Substitutions in a nanobody designed against BUD32

The target is the EKC/KEOPS complex subunit BUD32 from Pleosporomycetidae.

Target sequence: MDNGLIEYPTGFGSKDIVAYGNTGMVCLDAASQTIIKTPHDETHADSLQVERRIYERFEERGGHEGLLRYHGPFDRFGIRLEYAPGFNLCSTLSSRMDISFAQRLRWVQQITDALSFVHSVRVIHGDLTCSNVFLTKELDAKLGDFGGSSLDGSSLLVAVTESHRYPGELLSTHADIFALGSVIYHIMTGTAPYHGLSDEQIDTLFQKSEFPSTISLGPVGQVITKCWQAKYDSAEAVSNDIRGNE

Starting nanobody, numbered sequentially along the chain: QVQLQESGGGLVQPGGSLRLSCAASGFTSGNYVMGWFRQAPGKEREFVAASFLGIGLTNYADSVKGRFTISTDNAKNTVYLQMNSLNSGDTAVYYCAAADIEFVFLRNAFEYNYWGQGTQVTVSS

Modelled complex:
Amino acid sequence: MDNGLIEYPTGFGSKDIVAYGNTGMVCLDAASQTIIKTPHDETHADSLQVERRIYERFEERGGHEGLLRYHGPFDRFGIRLEYAPGFNLCSTLSSRMDISFAQRLRWVQQITDALSFVHSVRVIHGDLTCSNVFLTKELDAKLGDFGGSSLDGSSLLVAVTESHRYPGELLSTHADIFALGSVIYHIMTGTAPYHGLSDEQIDTLFQKSEFPSTISLGPVGQVITKCWQAKYDSAEAVSNDIRGNE
Amino acid sequence: QVQLQESGGGLVQPGGSLRLSCAASGFTSGNYVMGWFRQAPGKEREFVAASFLGIGLTNYADSVKGRFTISTDNAKNTVYLQMNSLNSGDTAVYYCAAADIEFVFLRNAFEYNYWGQGTQVTVSS
């Protein structure tokens, strides 16, 4: 039965949908191994148009292997991106597969390097979590979901998860680096910082500069704590510190 | 509390059919996607089919396309899985699952917030 309530991207139908939400959908183009990300209609297009402009900025500046490859616009309001057929990193960490320390560090390095590039082209992610990191078939990490991000100082359009929320100015590289600390913690421990505490409790702790212990994590634990303490001036500095501790 | 209750499992011969039901209760507001997953012994839980309540959108795993049909009764908050042409590879515990429509990756079990207890389907010659 034709569902007249849904407007699919040209050439796609319900069988192609791999993700669906209140503002839009994602369809798989199996022949090209790419996805089409599209809003339901013009009134839901704003965040995807922000995301489109950000991917165009990445392409103009040479791209980066830690980002989903951009394949251009699709239809009036959609974009075509690389298909990352693995689940997001949060799902992988939650599935309780035994993930080696080396693999965890590899993801940490890949995400940090991607964020360094993102900041170098005047983009603030604004919602960096393991849920916004996508895995390739080869288990390479790709940072994504820029629909609420800032380009050249534009407003952020996201609600930040409390375990990743910088207690200072959110429209800043410091806020992304703080969230990166929480992502690294999640990757290395398997759970988000202060898992089990309420949002109010987490906010109170972060306002007091109180963070989970990282002593059992060795050198990477020190990197996490420095991210939370705003002791890095850039994501590049985080990346250099990670490499220096190998 | 959202609660999901599966029914309709059982023993069936190869080539036979079964119809699974999942009754949902406790939804307070919003739209939900409802899905079927299955898990055979020693295997990972895998996606079977999903339907979005109220809009008729459906999605199927490749292994069941053309043989299984998901449908809904929105008045009863019930989703059905009609399984035809069953073979031994369909033997599994079948789970009903539901998620709020904020943004859901349909085939990823970890996106679903609510789960039933499962119903056994056995296909044996």
């Amino acid at each position: 039965m034709d569902n007249g309530l849904i407007e699919y991207p040209t050439g796609f139908g319900s069988k192609d949908i791999v993700a669906y939400g209140n503002t839009g959908m994602v369809c798989l183009d199996a022949a090209s191994q790419t996805i089409i990300k599209t809003p339901h209609d013009e009134t839901h297009a704003d965040s995807l148009q922000v995301e489109r402009r950000i991917y165009e900025r990445f392409e103009e500046r040479g791209g980066h292997e830690g980002l989903l490859r951009y394949h251009g616009p699709f239809d009036r309001f959609g974009i075509r991106l690389e298909y990352a057929p693995g689940f997001n990193l949060c799902s992988t960490l939650s599935s309780r597969m035994d993930i080696s320390f080396a693999q965890r560090l590899r993801w940490v390095q890949q995400i940090t390097d991607a964020l360094s590039f993102v900041h170098s082209v005047r983009v603030i992610h604004g919602d960096l979590t393991c849920s916004n990191v996508f895995l390739t078939k080869e288990l390479d990490a790709k940072l994504g979901d820029f629909g609420g991000s800032s380009l050249d100082g534009s407003s952020l359009l996201v609600a930040v998860t409390e375990s990743h929320r910088y207690p200072g100015e959110l429209l800043s590289t410091h806020a992304d680096i703080f969230a990166l600390g929480s992502v690294i913690y999640h990757i290395m421990t398997g759970t988000a910082p202060y898992h089990g505490l309420s949002d109010e409790q987490i906010d109170t702790l972060f306002q007091k500069s109180e963070f989970p212990s990282t002593i059992s994590l060795g050198p990477v634990g020190q990197v996490i704590t420095k991210c939370w303490q705003a002791k890095y001036d850039s994501a590049e500095a985080v990346s250099n510190d990670i490499r220096g501790n190998e | 509390q959202v609660q999901l209750q599966e029914s309709g499992g059982g023993l069936v011969q190869p080539g036979g059919s079964l119809r699974l039901s999942c009754a949902a209760s406790g939804f307070t507001s919003g739209n939900y996607v409802m899905g079927w997953f299955r898990q055979a012994p020693g295997k990972e839980r895998e996606f079977v089919a999903a339907s979005f309540l109220g809009i008729g959108l459906t999605n199927y795993a490749d292994s069941v396309k053309g043989r299984f049909t998901i449908s809904t009764d929105n008045a009863k908050n019930t989703v059905y899985l009609q399984m035809n042409s069953l073979n031994s590879g369909d033997t599994a515990v079948y789970y009903c699952a539901a998620a709020d429509i904020e943004f859901v990756f349909l085939r990823n079990a970890f996106e679903y917030n609510y789960w039933g207890q499962g119903t056994q389907v056995t296909v044996s010659s």

All structures and effects on binding described here come from computation, not experiment.

The first step, E111T in the nanobody's CDR3, ranks worse than the starting design. E111 only grazes target N88 and S91, yet with threonine the complex cannot be modelled reliably. Such light contacts do not explain the loss.

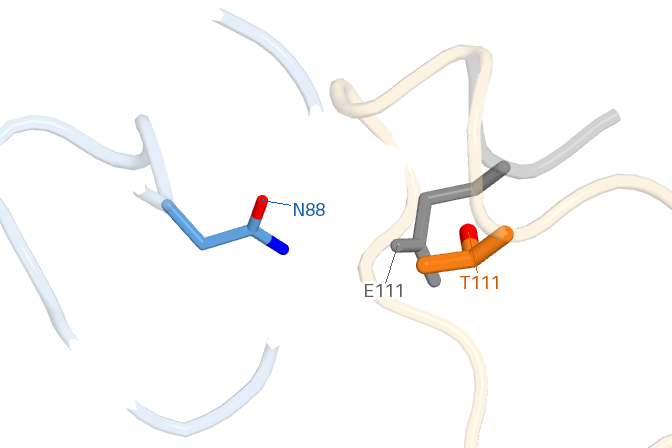
E111T beside target N88, with the old side chain gray, the new one orange and the target blue. Dashes in these pictures mark polar contacts in a single prediction; the description keeps to bonds found in a majority of the models.

F52L+I55V+N108Q leaves predicted affinity about unchanged. In CDR2, L52 retains the contact with target Y20, while V55 moves from Y20 to I6. In CDR3, Q108 still rests against target F87 but lacks the hydrogen bond N108 made to S91. Nanobody L57, F103 and F110 also lose some packing. The set is not kept.

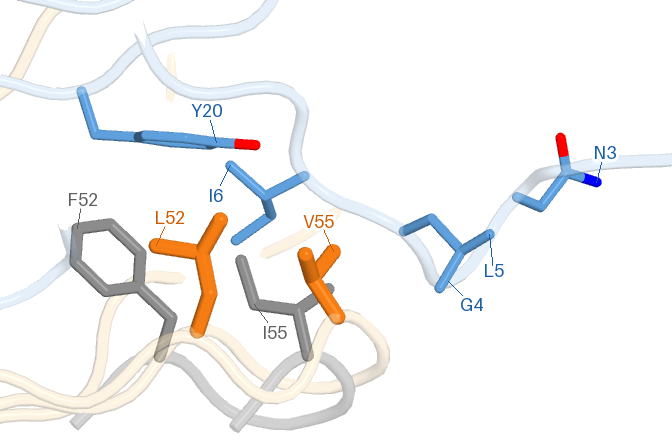
I55V and F52L with target N3, G4, L5, I6 and Y20.

F105I, in CDR3, is computed to be unfavorable. The phenylalanine lies against target A19 and F134, and isoleucine yields no dependable binding mode. A shorter, branched side chain may cover this nonpolar patch poorly.

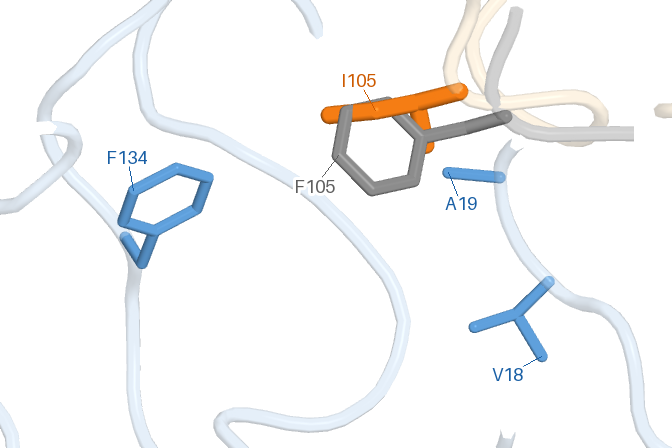
F105I with target V18, A19 and F134.

G56A, in CDR2, has a neutral predicted effect and is not adopted. Glycine makes no consistent target contact, and the added methyl group merely brushes target N3 and G4.

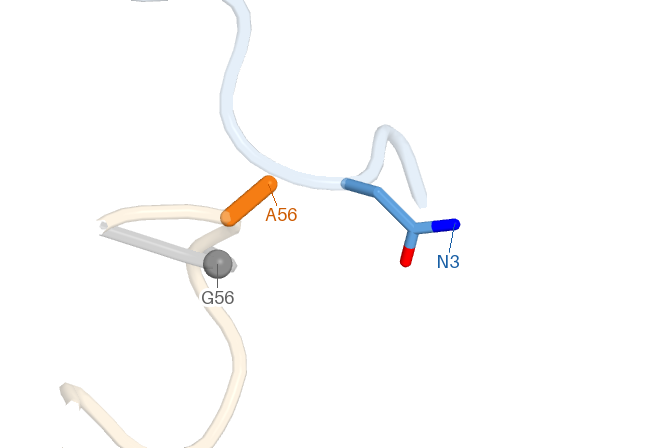
G56A near target N3.

E111S ranks worse. Like threonine, serine leaves the nanobody's placement uncertain. Both remove length and negative charge, so glutamate may provide electrostatic or loop support that its faint contacts with target N88 and S91 do not reveal.

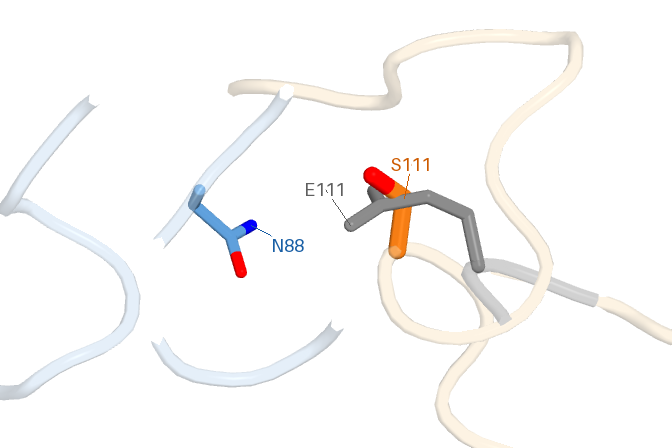
E111S near target N88.

With F103G, in CDR3, predicted affinity is lower. The ring covers target A19, Y20, G21 and V26, and without it no reliable complex emerges. Glycine probably costs both buried surface and loop rigidity.

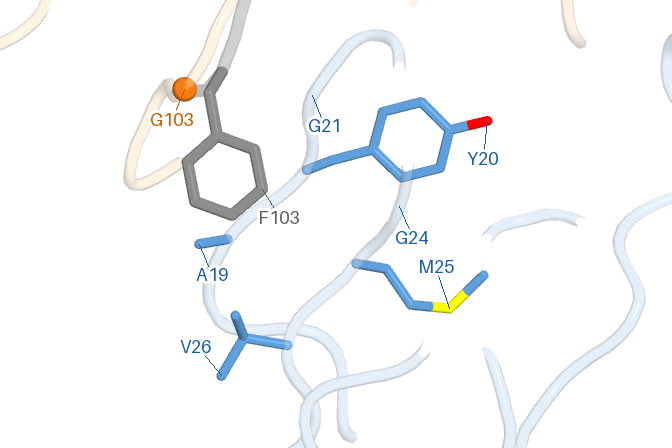
F103G with target A19, Y20, G21, G24, M25 and V26.

F105G is predicted to diminish binding. It removes the side chain that meets target A19 and F134, and the binding mode becomes uncertain. Together with the isoleucine result, this suggests a need for a large, perhaps aromatic, group.

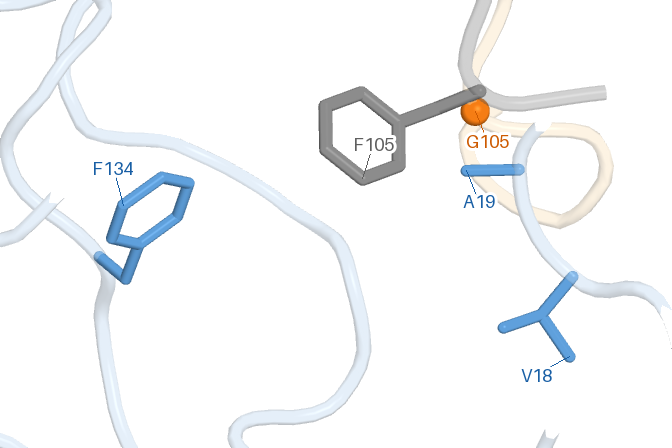
F105G with target V18, A19 and F134.

L106W, in CDR3, is predicted to boost binding and gives the best design so far. Tryptophan preserves the main-chain hydrogen bond with target V18 and adds contact with Y20. Nanobody D100 and I101 gain backbone hydrogen bonds to target N22, while N59 loses its bond to S14. The benefit may come from the larger ring or from these wider adjustments.

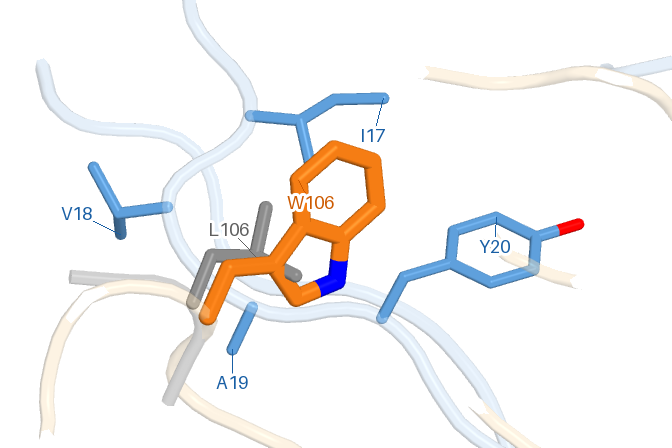
L106W with target I17, V18, A19 and Y20.

For I101K, in CDR3, the predicted effect is strongly positive, and the substitution is carried forward. Both residues form a backbone hydrogen bond with target N22, and lysine adds no salt bridge. The contacts therefore leave this large gain unexplained.

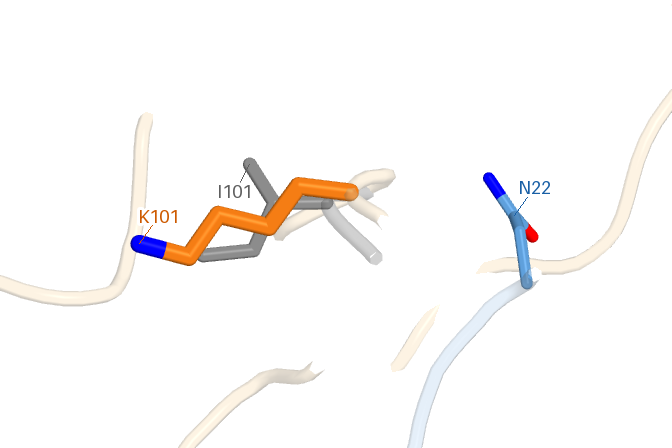
I101K beside target N22.

I55V+W106L+F110Y ranks better again and becomes the best design so far. V55 touches target I6, as isoleucine does in the preceding design. The restored L106 keeps the backbone bond to V18 but gives up tryptophan's contacts with I17, A19 and Y20. In CDR3, Y110 stays against target S91 and S94 but leaves C90. Nanobody D100 now bonds to N22 through its side chain instead of its backbone. No single substitution can be credited, but tryptophan is evidently dispensable in this combination.

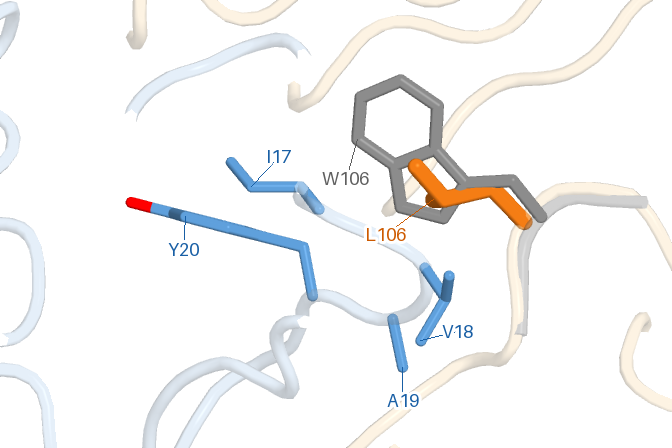
W106L with target I17, V18, A19 and Y20.

N31S+L57G+F103S is computed to be highly unfavorable. Position 31, in CDR1, grazes target N22 with either residue, while G57, in CDR2, loses leucine's contact with Y20. F103, which by now sits against target T23, G24, M25, V26 and K37, gives way to a serine that only skims A19, Y20 and G21. The nanobody shifts, and D100 and K101 lose their bonds to N22. Removal of the ring is a plausible cause, given F103G, but is not isolated here.

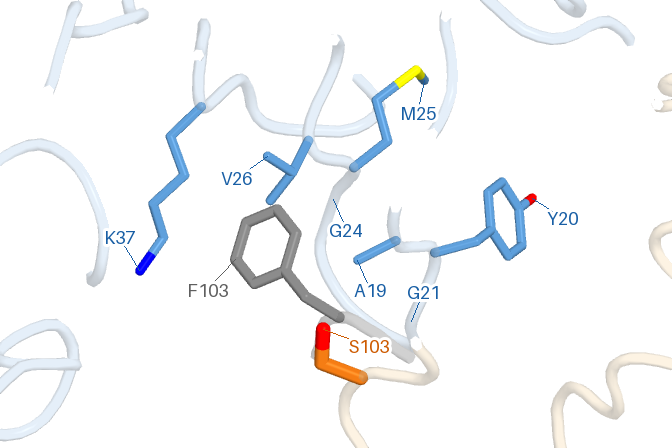
F103S with target A19, Y20, G21, G24, M25, V26 and K37.

F52Y makes no appreciable difference to predicted affinity and is not retained. Tyrosine keeps the contacts with target Y20 and G21 and adds a hydrogen bond to N22, which may only replace bonds to water.

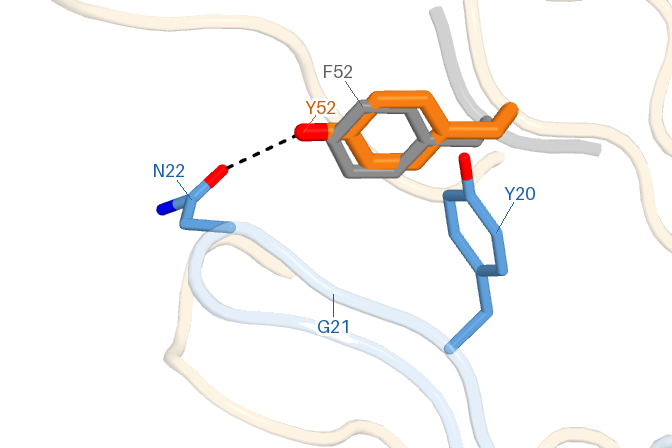
F52Y with target Y20, G21 and N22.

K101A ranks level with the best design so far, so lysine stays. The backbone bond with target N22 survives. Because alanine serves equally well, the earlier gain probably reflects removal of isoleucine more than addition of charge, perhaps because branching near the backbone constrains the loop.

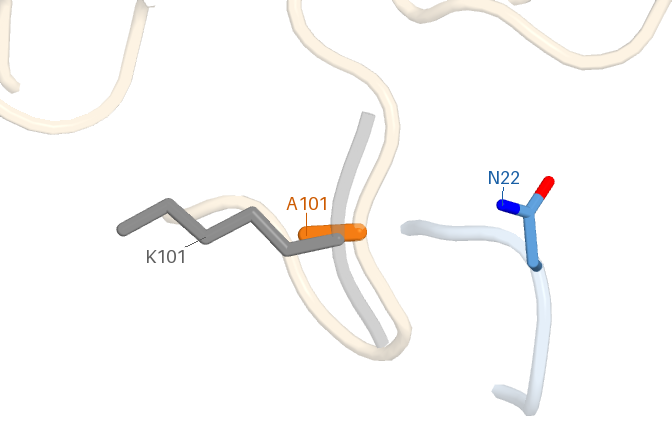
K101A beside target N22.

Predicted affinity is much lower with V104I, in CDR3. Isoleucine retains the backbone bond with target Y20 and adds packing against that residue, but nanobody E102 loses hydrogen bonds to T23 and S47. The extra bulk may nudge the loop enough to disturb this polar anchor.

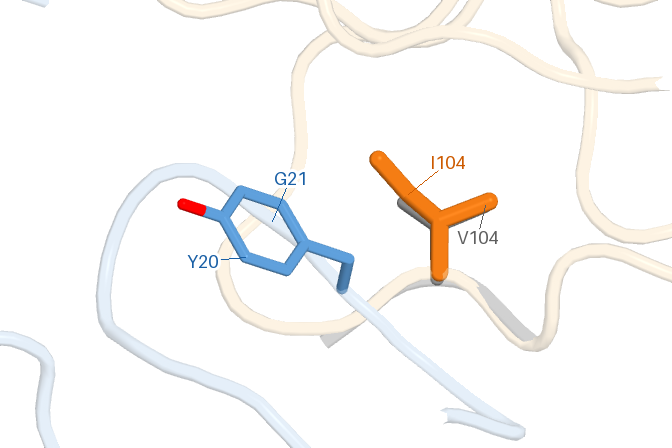
V104I with target Y20 and G21.

F52I is computed to be neutral and is not kept. Isoleucine holds the contact with target Y20 but loses G21, and nanobody D100 returns to a backbone bond with N22. An aromatic ring appears unnecessary at position 52.

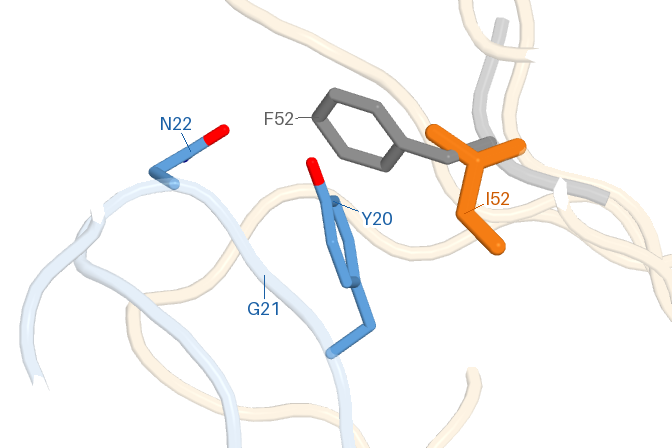
F52I with target Y20, G21 and N22.

N108D likewise leaves the ranking essentially unchanged, and asparagine remains. In this design N108 only brushes target F87, N88 and S91, whereas aspartate rests against F87 and hydrogen-bonds to S91. The cost of stripping water from a charged group may offset the closer contact.

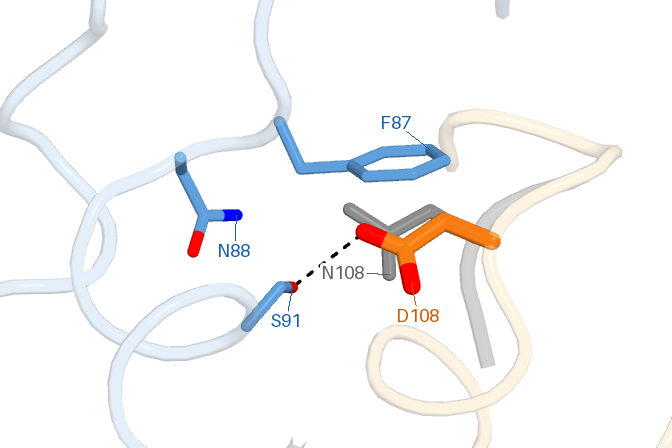
N108D with target F87, N88 and S91.

The predicted effect of G56D+F103M+L106F is negative. D56 gains only a glancing contact with target G4. M103 keeps G24 and M25 but loses T23, V26 and K37. F106 lies against I17, V18 and A19, without leucine's backbone bond to V18. Nanobody E102 also loses a hydrogen bond to T23. Any of these losses could contribute.

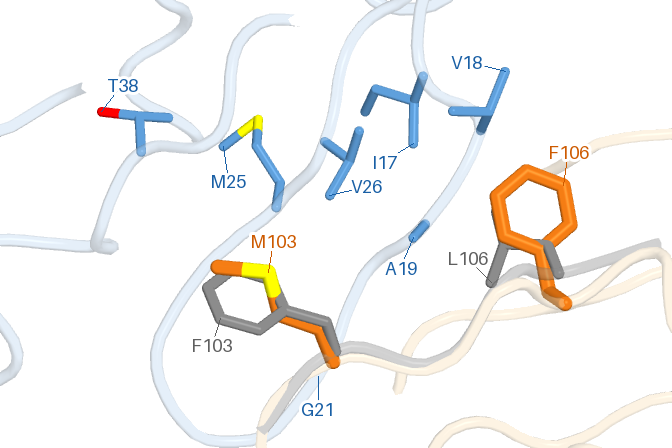
F103M and L106F with target I17, V18, A19, G21, M25, V26 and T38.

The best design overall carries I55V+I101K+F110Y. It ranks far better than the start, and its interface is modelled with confidence.

Final sequence: QVQLQESGGGLVQPGGSLRLSCAASGFTSGNYVMGWFRQAPGKEREFVAASFLGVGLTNYADSVKGRFTISTDNAKNTVYLQMNSLNSGDTAVYYCAAADKEFVFLRNAYEYNYWGQGTQVTVSS

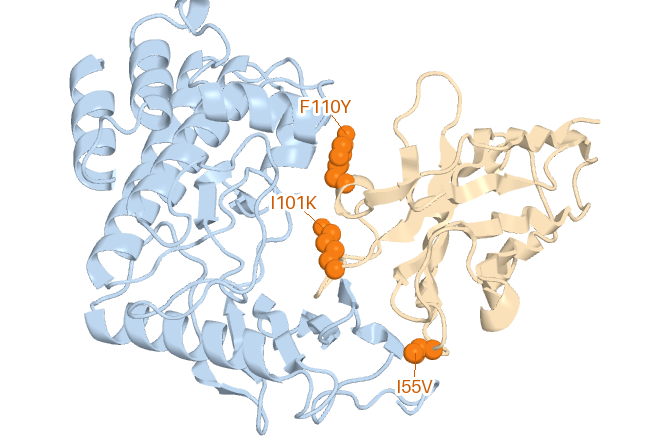
The final complex, with the target pale blue, the nanobody pale orange and side chains that differ from the start as orange spheres.

The predictions favor a CDR3 that runs along the target's V18 to T23 segment and pairs with it backbone to backbone: nanobody L106 with V18, V104 with Y20, K101 with N22, and E102 with N22 and T23. Acidic side chains add hydrogen bonds, from D100 to target N22 and from E102 to T23 and S47, although E102 lies near the like charge of target D145. Large aromatic residues are favored at nanobody positions 103, against target T23 to V26 and K37, and 105, against V18, A19 and V26. Position 101 suits lysine or alanine, and position 106 accommodates leucine or tryptophan.

Around this core, nanobody F52 and L57 cover target Y20, V55 meets I6, and Y110 rests on S91 and S94. Position 52 accepts aromatic or aliphatic residues, and added hydrogen bonds at 52 or 108 bring no predicted gain. The predictions argue against shrinking F103 or F105, placing isoleucine at 101 or 104, and replacing E111 with a small hydroxyl-bearing residue.